The starting design is a 63-residue minibinder that lays two helices against a HIT domain-containing protein from Candidatus Nealsonbacteria. All structures here are computed, and every change in binding is predicted rather than measured.

Target sequence: MKKGFVNLKNARRGEYSKVIEEIQKTGKCPFCKENFKYHKKPIYKRRGSWLLTNNSWPYKNSETHLIILGEEHKENFSEITSKDLEAIRFLANWAIKKFKIKGGAVATRFGDTNYTGASVSHIHFHIISPQKKRSVNFPIG

Starting binder sequence: GVDYSGLSKEDQKVARYNGELVKEAFEALQAVAAKNPDPNSPEYQEALDIFKERLEVYVMSLQ

In silico complex, binder last:
């Protein structure tokens, strides 16, 4: 298994793109600060070294699906500091207010992507709120 | 142009970044229309959707 920052075997249909494949060939992390502009995704809000953006491939039945990601490359939850958590909490609350989220989940996958099924090893936090009377699956594995 | 003076310096950077994305999407929409002016074409609708999404986020980042 290649030890790059993108796990192509775990990429969902729709998350896989020529852009991500090209970044994988370079060995560069697509979510690190210097590479994020390559995705050309709008940014809702920043706090410290963290940012809130949309998700190009929202999970089925989601009404809202946003991503909080850090500009520093971290893969394991043990690397998340108290300052990081303050930023993540701030961005999640900002999103809840702005998108009028009545309920949902904040979830992340961490560590070895062969265990988690995550497409990108760079840790990122999902904010997911379902459509009325629907449920959203968040698989691990 | 747009008045960013009510935003923090960090928020101004975000808004300017989003604004550049809006400009890029608008130019792409114009290029699609120049090749095929049919607004019902899949290419036009895709470009329009990108423009609308970027514009919405840009407006939210000004608030």
């Amino acid at each position: 298994m290649k030890k790059g920052f993108v796990n192509l075997k775990n990429a969902r249909r729709g998350e896989y793109s020529k852009v991500i494949e090209e970044i994988q060939k370079t060995g560069k992390c697509p979510f690190c600060k210097e590479n994020f502009k390559y995705h050309k995704k709008p940014i809702y809000k920043r706090r410290g070294s963290w940012l809130l953006t949309n998700n190009s491939w929202p999970y089925k039945n989601s009404e809202t699906h946003l991503i909080i990601l850090g500009e520093e490359h971290k893969e394991n939850f043990s690397e998340i500091t108290s300052k990081d958590l303050e930023a993540i909490r701030f961005l999640a609350n900002w999103a809840i207010k702005k998108f009028k989220i009545k309920g949902g989940a904040v979830a992340t996958r961490f560590g070895d992507t062969n265990y988690t099924g995550a497409s990108v090893s760079h840790i990122h936090f999902h904010i997911i709120s379902p459509q009325k009377k629907r449920s959203v699956n968040f698989p691990i594995g | 142009g747009v008045d960013y003076s009510g935003l923090s310096k960090e928020d101004q950077k975000v808004a300017r970044y989003n604004g550049e994305l809006v400009k890029e999407a608008f130019e792409a929409l114009q290029a699609v229309a120049a090749k095929n002016p049919d607004p019902n074409s899949p290419e036009y609708q895709e470009a329009l959707d990108i423009f609308k999404e970027r514009l919405e986020v840009y407006v939210m980042s000004l608030q």

The binder covers a lysine-rich loop of the target and the strand that follows. On its first helix, Glu10, Asp11 and Glu24 form salt bridges with target Arg46, Lys45 and Lys40, respectively. Binder Val14, Tyr17 and Leu21 pack along this stretch, while Tyr17 and Asn18 hydrogen-bond to its backbone. On the second helix, Glu53 hydrogen-bonds to target Asn54, Arg54 to the backbone of target Lys40, and Val57 and Met60 rest against target Tyr44. Each round mutates the current lead, the best design so far.

## Round 1: A25G+V59R

Neither Ala25 nor Val59 of the binder touches the target steadily. The computed result for A25G+V59R is tighter binding, and this variant becomes the lead. The new residues make no steady contact either, but binder Asn18 and Arg54 now pack on target Pro42, and Glu53 pairs with target Lys41. Any benefit is presumably indirect.

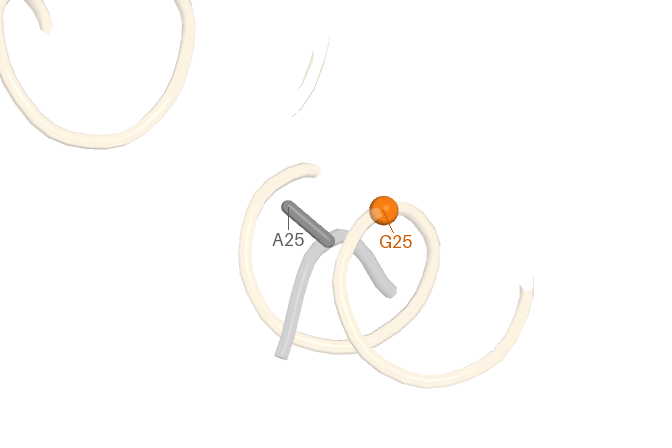
A25G, with no target residue near enough to draw; close-ups show old side chains in gray, new ones in orange and target residues in blue. The close-ups each come from a single predicted structure, whose polar contacts are dashed; the discussion ignores those that don't recur across predictions.

## Round 2: K13W+E53I

Binder Lys13 has no steady partner, whereas Glu53 engages target Lys41 and Asn54. If K13W+E53I is made, binding is likely to be better, and both mutations are carried forward. Trp13 lies against target Ile43, Arg46 and Leu51, while Ile53 only grazes target Pro42. The indole plausibly buries enough nonpolar surface to outweigh the lost polar contacts, although neither mutation is tested alone.

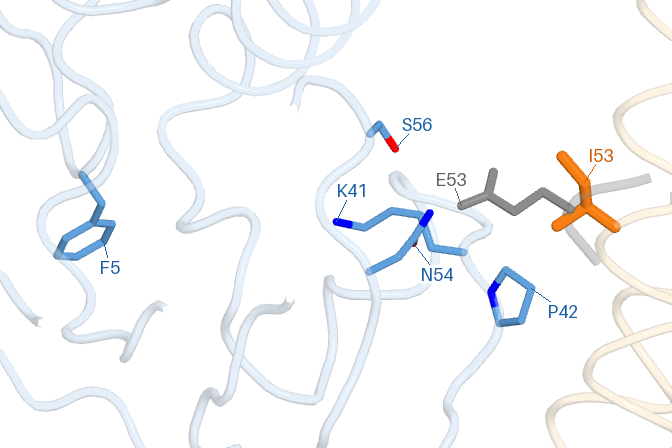
E53I, with target Phe5, Lys41, Pro42, Asn54 and Ser56.

## Round 3: E10W+D11W

Binder Glu10 now packs on target Arg46 and Arg47 and hydrogen-bonds to the Gly48 backbone; Asp11 pairs with target Lys45. Placed in the current lead, E10W+D11W shifts predicted binding very unfavorably and is dropped. Trp10 reaches target Lys33, Ser49, Leu51 and Glu71, and Trp11 meets target Arg46, but the salt bridge disappears and Trp13 leaves Arg46. Bulky rings seem a poor substitute for acids beside this basic strand.

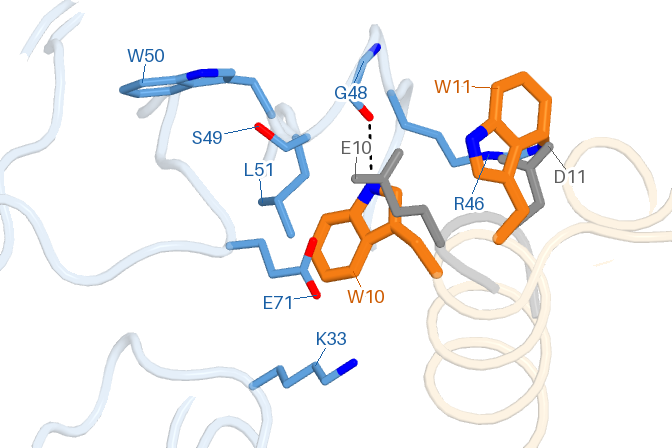
E10W+D11W, with the old binder laid onto the new pose, near target Lys33, Arg46, Gly48, Leu51 and Glu71.

## Round 4: Y17F+Q30R+I53E

Binder Tyr17 packs on target Phe36, Pro42 and Ile43 and hydrogen-bonds to the Lys41 backbone. Gln30 has no steady contact, and Ile53 brushes target Pro42. Calculation gives tighter binding for Y17F+Q30R+I53E, which becomes the lead. Phe17 gives up the hydrogen bond but stays on target Phe36 and Ile43, and Arg30 finds no partner. The restored Glu53 recovers target Lys41 and Asn54 while packing on Pro42. Regained charge pairing may explain the gain, but the three mutations cannot be separated.

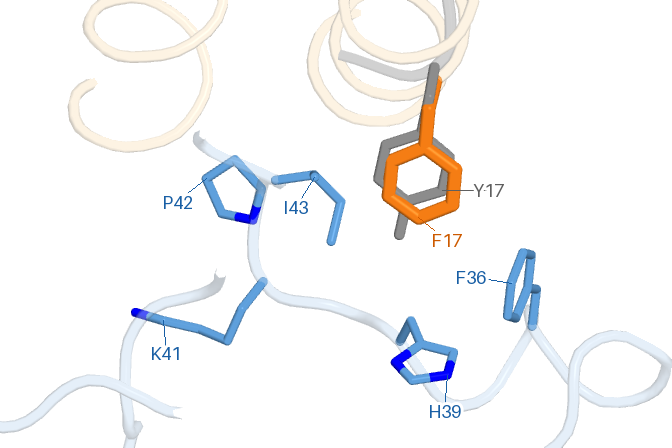
Y17F, with target Phe36, His39, Lys41, Pro42 and Ile43.

## Round 5: E20R+N36D

Binder Glu20 and the loop residue Asn36 lack steady target contacts. With E20R+N36D, binding is likely to be comparable, so the lead stands. Arg20 just brushes target Phe36 and Lys37, apparently too lightly to matter, and Asp36 stays clear of the interface.

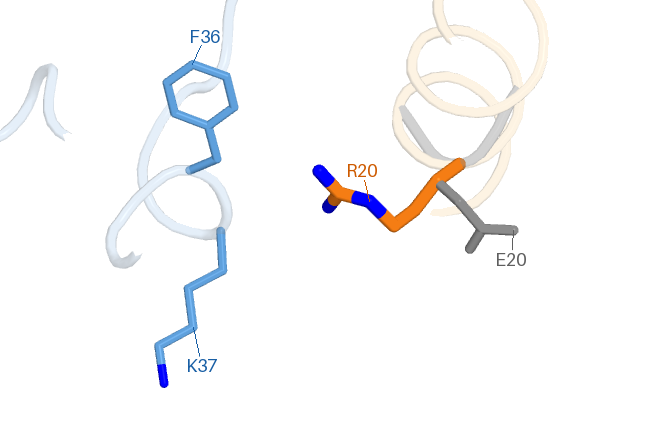
E20R, with target Phe36 and Lys37.

## Round 6: K35A+D49A+K52M

Binder Lys35, on the first helix, and Asp49 and Lys52, on the second, make no lasting contact. Introducing K35A+D49A+K52M leaves predicted binding about where it was, and the mutations are not kept. Their replacements also miss the target, suggesting that these charges contribute little to recognition.

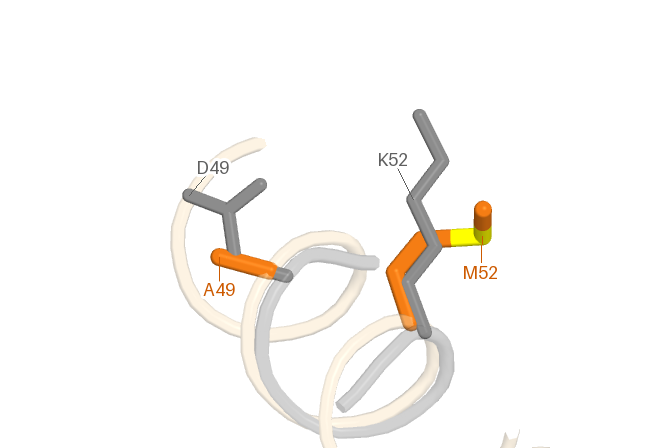
D49A+K52M, with no target residue close enough to draw.

## Round 7: E10S+F17L+E53L

Binder Glu10 lies along target Arg46 to Gly48, Phe17 on target Phe36 and Ile43, and Glu53 against target Lys41, Pro42 and Asn54. Much weaker binding is computed for E10S+F17L+E53L, which is set aside. The binder shifts on the target. Leu17 keeps the ring's partners, but Ser10 holds only target Arg46, Leu53 moves to target Tyr44, and Asp11 trades target Lys45 for Arg46. Removing an acid from each helix may loosen the anchors that position the binder.

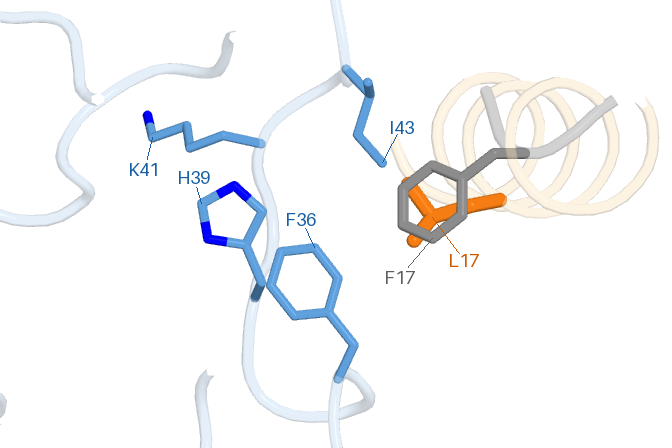
F17L, with target Phe36, His39, Lys41 and Ile43.

## Round 8: E10W+W13Q+F17H

Binder Glu10, Trp13 and Phe17 form a stripe along the first helix, covering target Arg46 to Gly48, Leu51, Ile43 and Phe36. If E10W+W13Q+F17H is made, binding is likely to be far poorer, and the lead is unchanged. The variant cannot be placed reliably, so its contacts are unknown. More polar residues at 13 and 17 would plausibly undermine the hydrophobic packing, though Trp10 may share the blame.

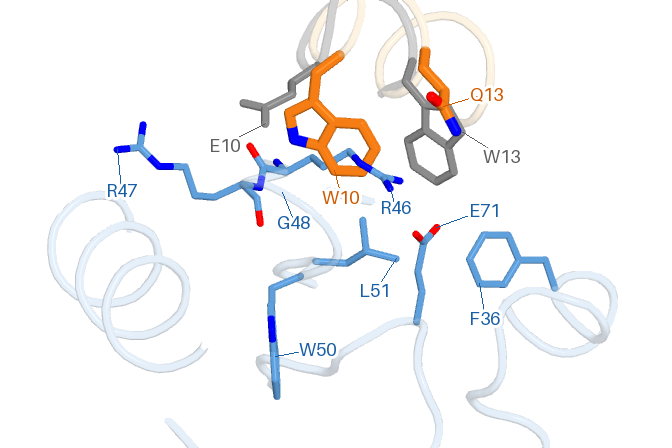
E10W+W13Q, laid onto the earlier design's pose, near target Phe36, Arg46, Arg47, Gly48 and Leu51.

## Round 9: K35A+P39T

Binder Lys35 and Pro39, the latter in the loop between the helices, have no steady partners. In the current lead, K35A+P39T leaves modelled binding essentially unmoved and is not adopted. Ala35 and Thr39 likewise stay off the target, which probably explains the indifference.

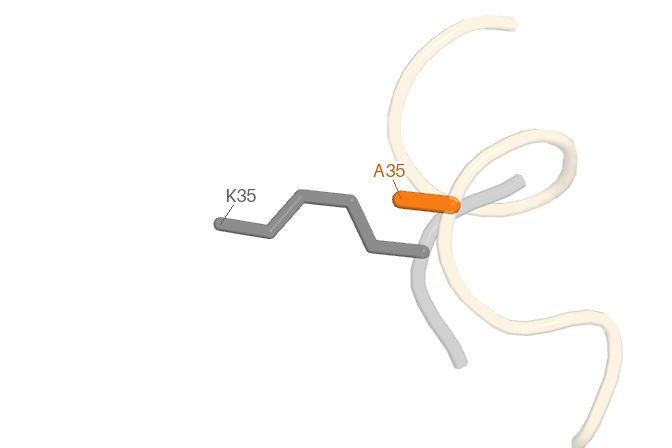
K35A, with no target residue within drawing range.

## Round 10: E20R+P39T

Neither binder Glu20 nor Pro39 holds the target. Binding computed for E20R+P39T is practically unaltered, and the lead remains. Neither new residue makes steady contact. The salt bridge from binder Glu24 to target Lys40 disappears, which suggests that this pairing is dispensable.

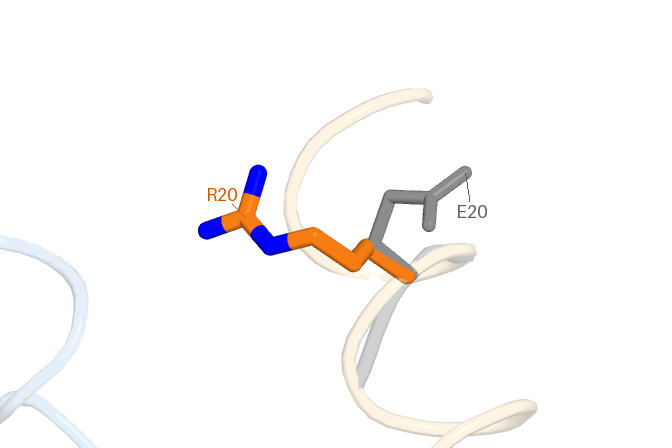
E20R, with no target residue near enough to appear.

## Round 11: D11E+F17M+E53W

Binder Asp11 and Glu53 pair with target Lys45 and Lys41, respectively, and Phe17 rests on target Phe36 and Ile43. With D11E+F17M+E53W, binding is expected to be much poorer, and the variant is discarded. Glu11 preserves its salt bridge, but Met17 loses target Phe36. Trp53 packs on the glutamate's former partners without the salt bridge or hydrogen bond. The cost probably arises at 17, 53 or both.

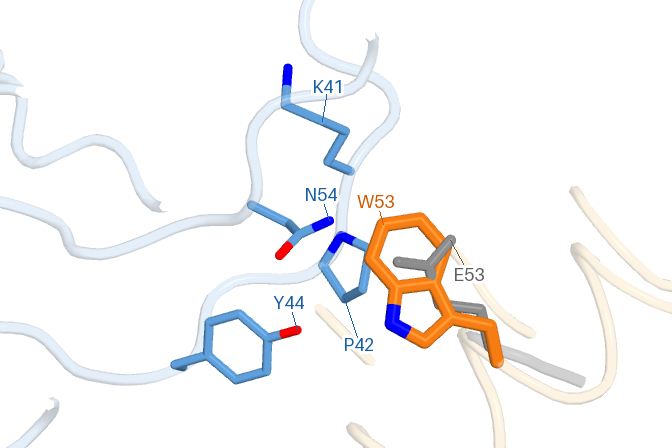
E53W, with target Lys41, Pro42, Tyr44 and Asn54.

## Round 12: N18D+V57I

Binder Asn18 touches target Pro42 and hydrogen-bonds to the Ile43 backbone, while Val57 sits on target Pro42 and Tyr44. Adding N18D+V57I to the current lead shifts predicted binding sharply for the worse, so neither is retained. Both new residues keep those contacts, which therefore do not explain the result. Burying a charge beside the target backbone, or crowding a snug site with an extra carbon, could be responsible.

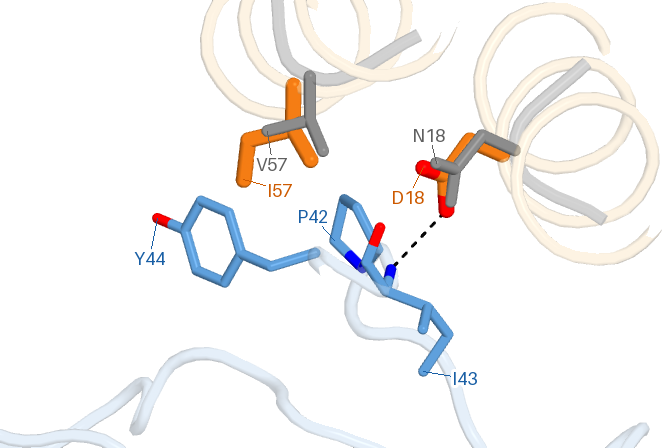
N18D+V57I, with target Pro42, Ile43 and Tyr44.

## Round 13: E53Q+V57R

Binder Glu53 engages target Lys41, Pro42 and Asn54, and Val57, one turn along, meets target Pro42 and Tyr44. The calculation for E53Q+V57R gives far weaker binding, leaving the lead in place. No trustworthy bound arrangement emerges. Plausibly, arginine fits badly in the valine's compact nonpolar site, and neutralizing Glu53 further reduces attraction to a basic surface.

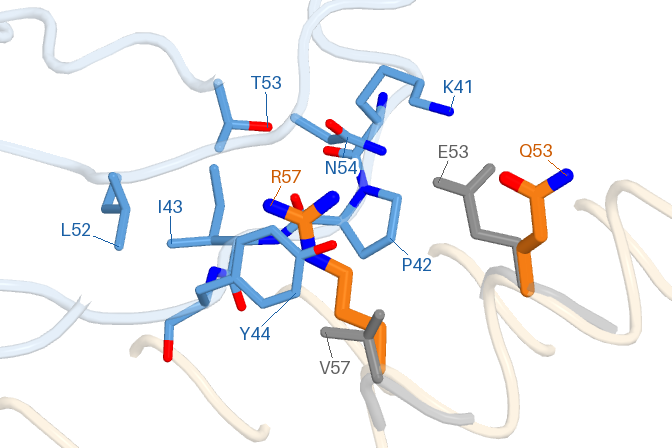
E53Q+V57R, laid onto the earlier design's pose, near target Lys41, Pro42, Ile43, Tyr44 and Asn54.

## Round 14: E10D+D11T+F17L

Binder Glu10 and Asp11 hold the target from Lys45 to Gly48, and Phe17 covers target Phe36 and Ile43. If E10D+D11T+F17L is made, binding is likely to be poorer, and it is not carried forward. Asp10 keeps the backbone hydrogen bond and forms a salt bridge with target Arg46, but Thr11 only skims target Lys45. Leu17 loses target Phe36, and Trp13 loses target Ile43. Retaining an acid at 10 may be why the decline is milder than in round 7.

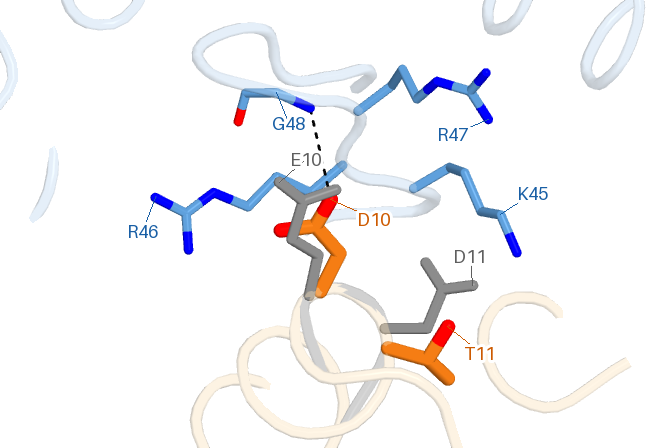
E10D+D11T, with the old binder laid onto the new pose, beside target Lys45, Arg46, Arg47 and Gly48.

## Round 15: G19E+V57S

Binder Gly19 has no steady contact, while Val57 spans target Pro42 and Tyr44. Placed in the current lead, G19E+V57S moves predicted binding strongly in the unfavorable direction and is dropped. Glu19 finds no partner, and Ser57 keeps target Pro42 but loses Tyr44. Serine is probably too small and polar here, although an indirect effect of Glu19 cannot be excluded.

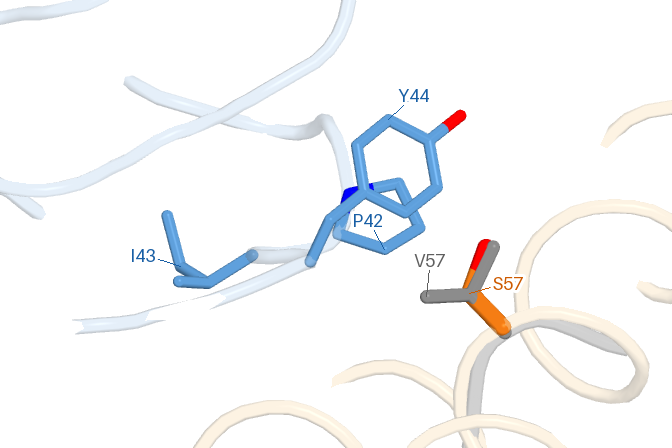
V57S, with target Pro42, Ile43 and Tyr44.

## Round 16: E10Q+W13R

Binder Glu10 contacts target Arg46 to Gly48, and Trp13 covers target Ile43, Arg46 and Leu51. Computed binding for E10Q+W13R is much weaker, so the lead holds. Gln10 retains only target Arg46, Arg13 makes no steady contact, and Phe17 slips off target Phe36. The pair seems to sacrifice hydrophobic packing while making the binder more positive beside the target's arginines.

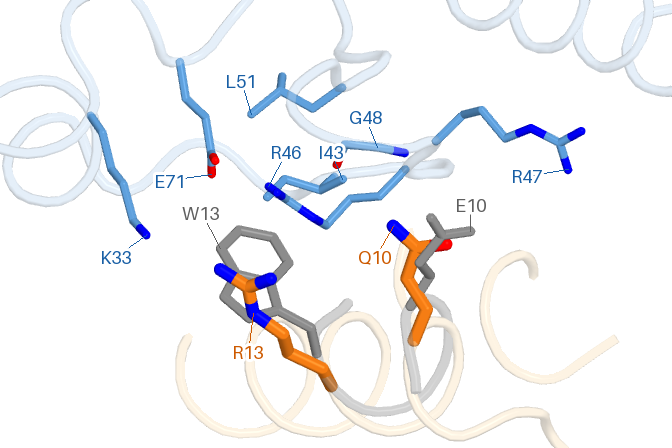
E10Q+W13R, with target Lys33, Ile43, Arg46, Arg47, Gly48, Leu51 and Glu71.

## Round 17: F26A+K35A

Binder Phe26 and Lys35, both on the first helix, make no steady target contact. With F26A+K35A, binding is likely to be similar, and the lead is kept. Neither alanine reaches the target. Binder Arg54 stops packing on target Pro42, as in rounds 5 and 10, again at no evident cost.

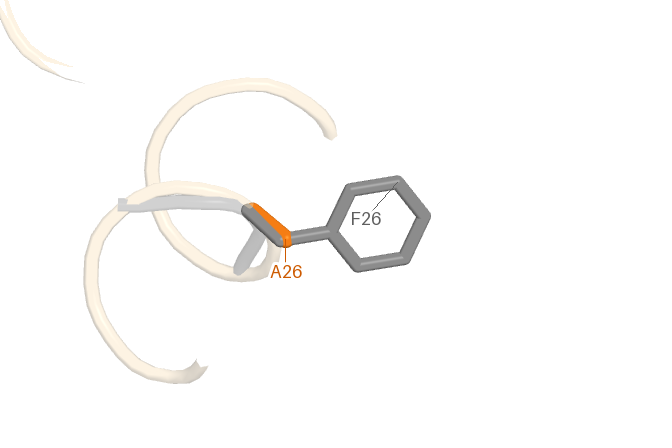
F26A, with no target residue close enough to show.

## Round 18: N36D+P39T

Asn36 and Pro39 lie in the binder's loop, without steady target partners. In the current lead, N36D+P39T leaves predicted binding roughly where it was and is not taken up. Asp36 and Thr39 remain off the interface, suggesting that an added acid does little when it has no partner.

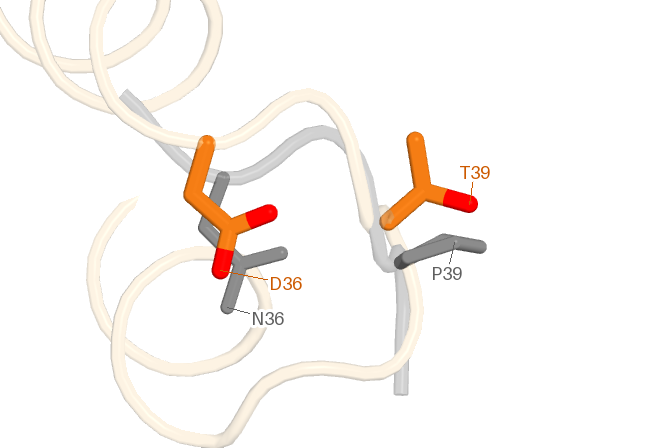
N36D+P39T, with no target residue near enough to draw.

## The final design and the target's preferences

The best design is the lead from round 4, which carries K13W+Y17F+A25G+Q30R+V59R, with Glu53 back as it began. It is predicted to bind far better than the starting design, through a confidently modelled interface.

Final binder sequence: GVDYSGLSKEDQWVARFNGELVKEGFEALRAVAAKNPDPNSPEYQEALDIFKERLEVYRMSLQ

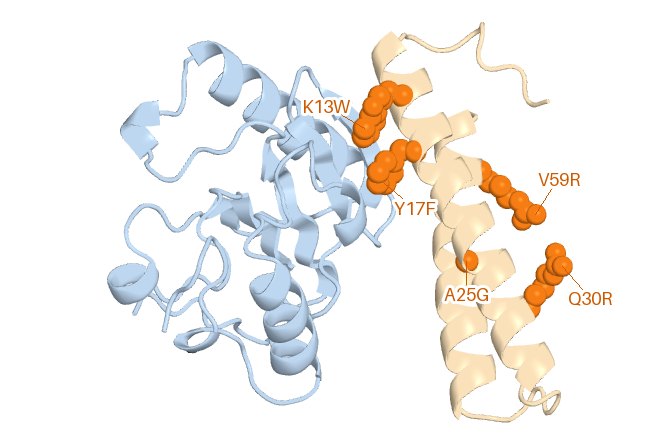
The final complex, with the target pale blue, the binder pale orange and side chains that differ from the start as orange spheres.

Because mutations always come in groups, preferences at single positions remain inferences. The predictions favor a nonpolar center flanked by acids. On the binder's first helix, this means a large aromatic at 13 over target Ile43, Arg46 and Leu51, and phenylalanine at 17 against target Phe36 and Ile43. Neutral Asn18 meets the target backbone, and compact Val57 fits on target Pro42 and Tyr44. Binder Val14, Leu21 and Met60 add packing but are never varied.

Around this center, the predictions favor Glu10 by target Arg46 to Gly48, an acid at 11 for target Lys45, and Glu53 for target Lys41 and Asn54, although a design can improve without that last acid. The binder's loop and positions 20, 26, 35, 49 and 52 appear tolerant. The changes to avoid, as modelled, are replacing the acids at 10 and 11 with bulky or neutral residues, giving up the large hydrophobic rings at 13 and 17, and putting charged, smaller or larger side chains into the close fit made by Asn18 and Val57.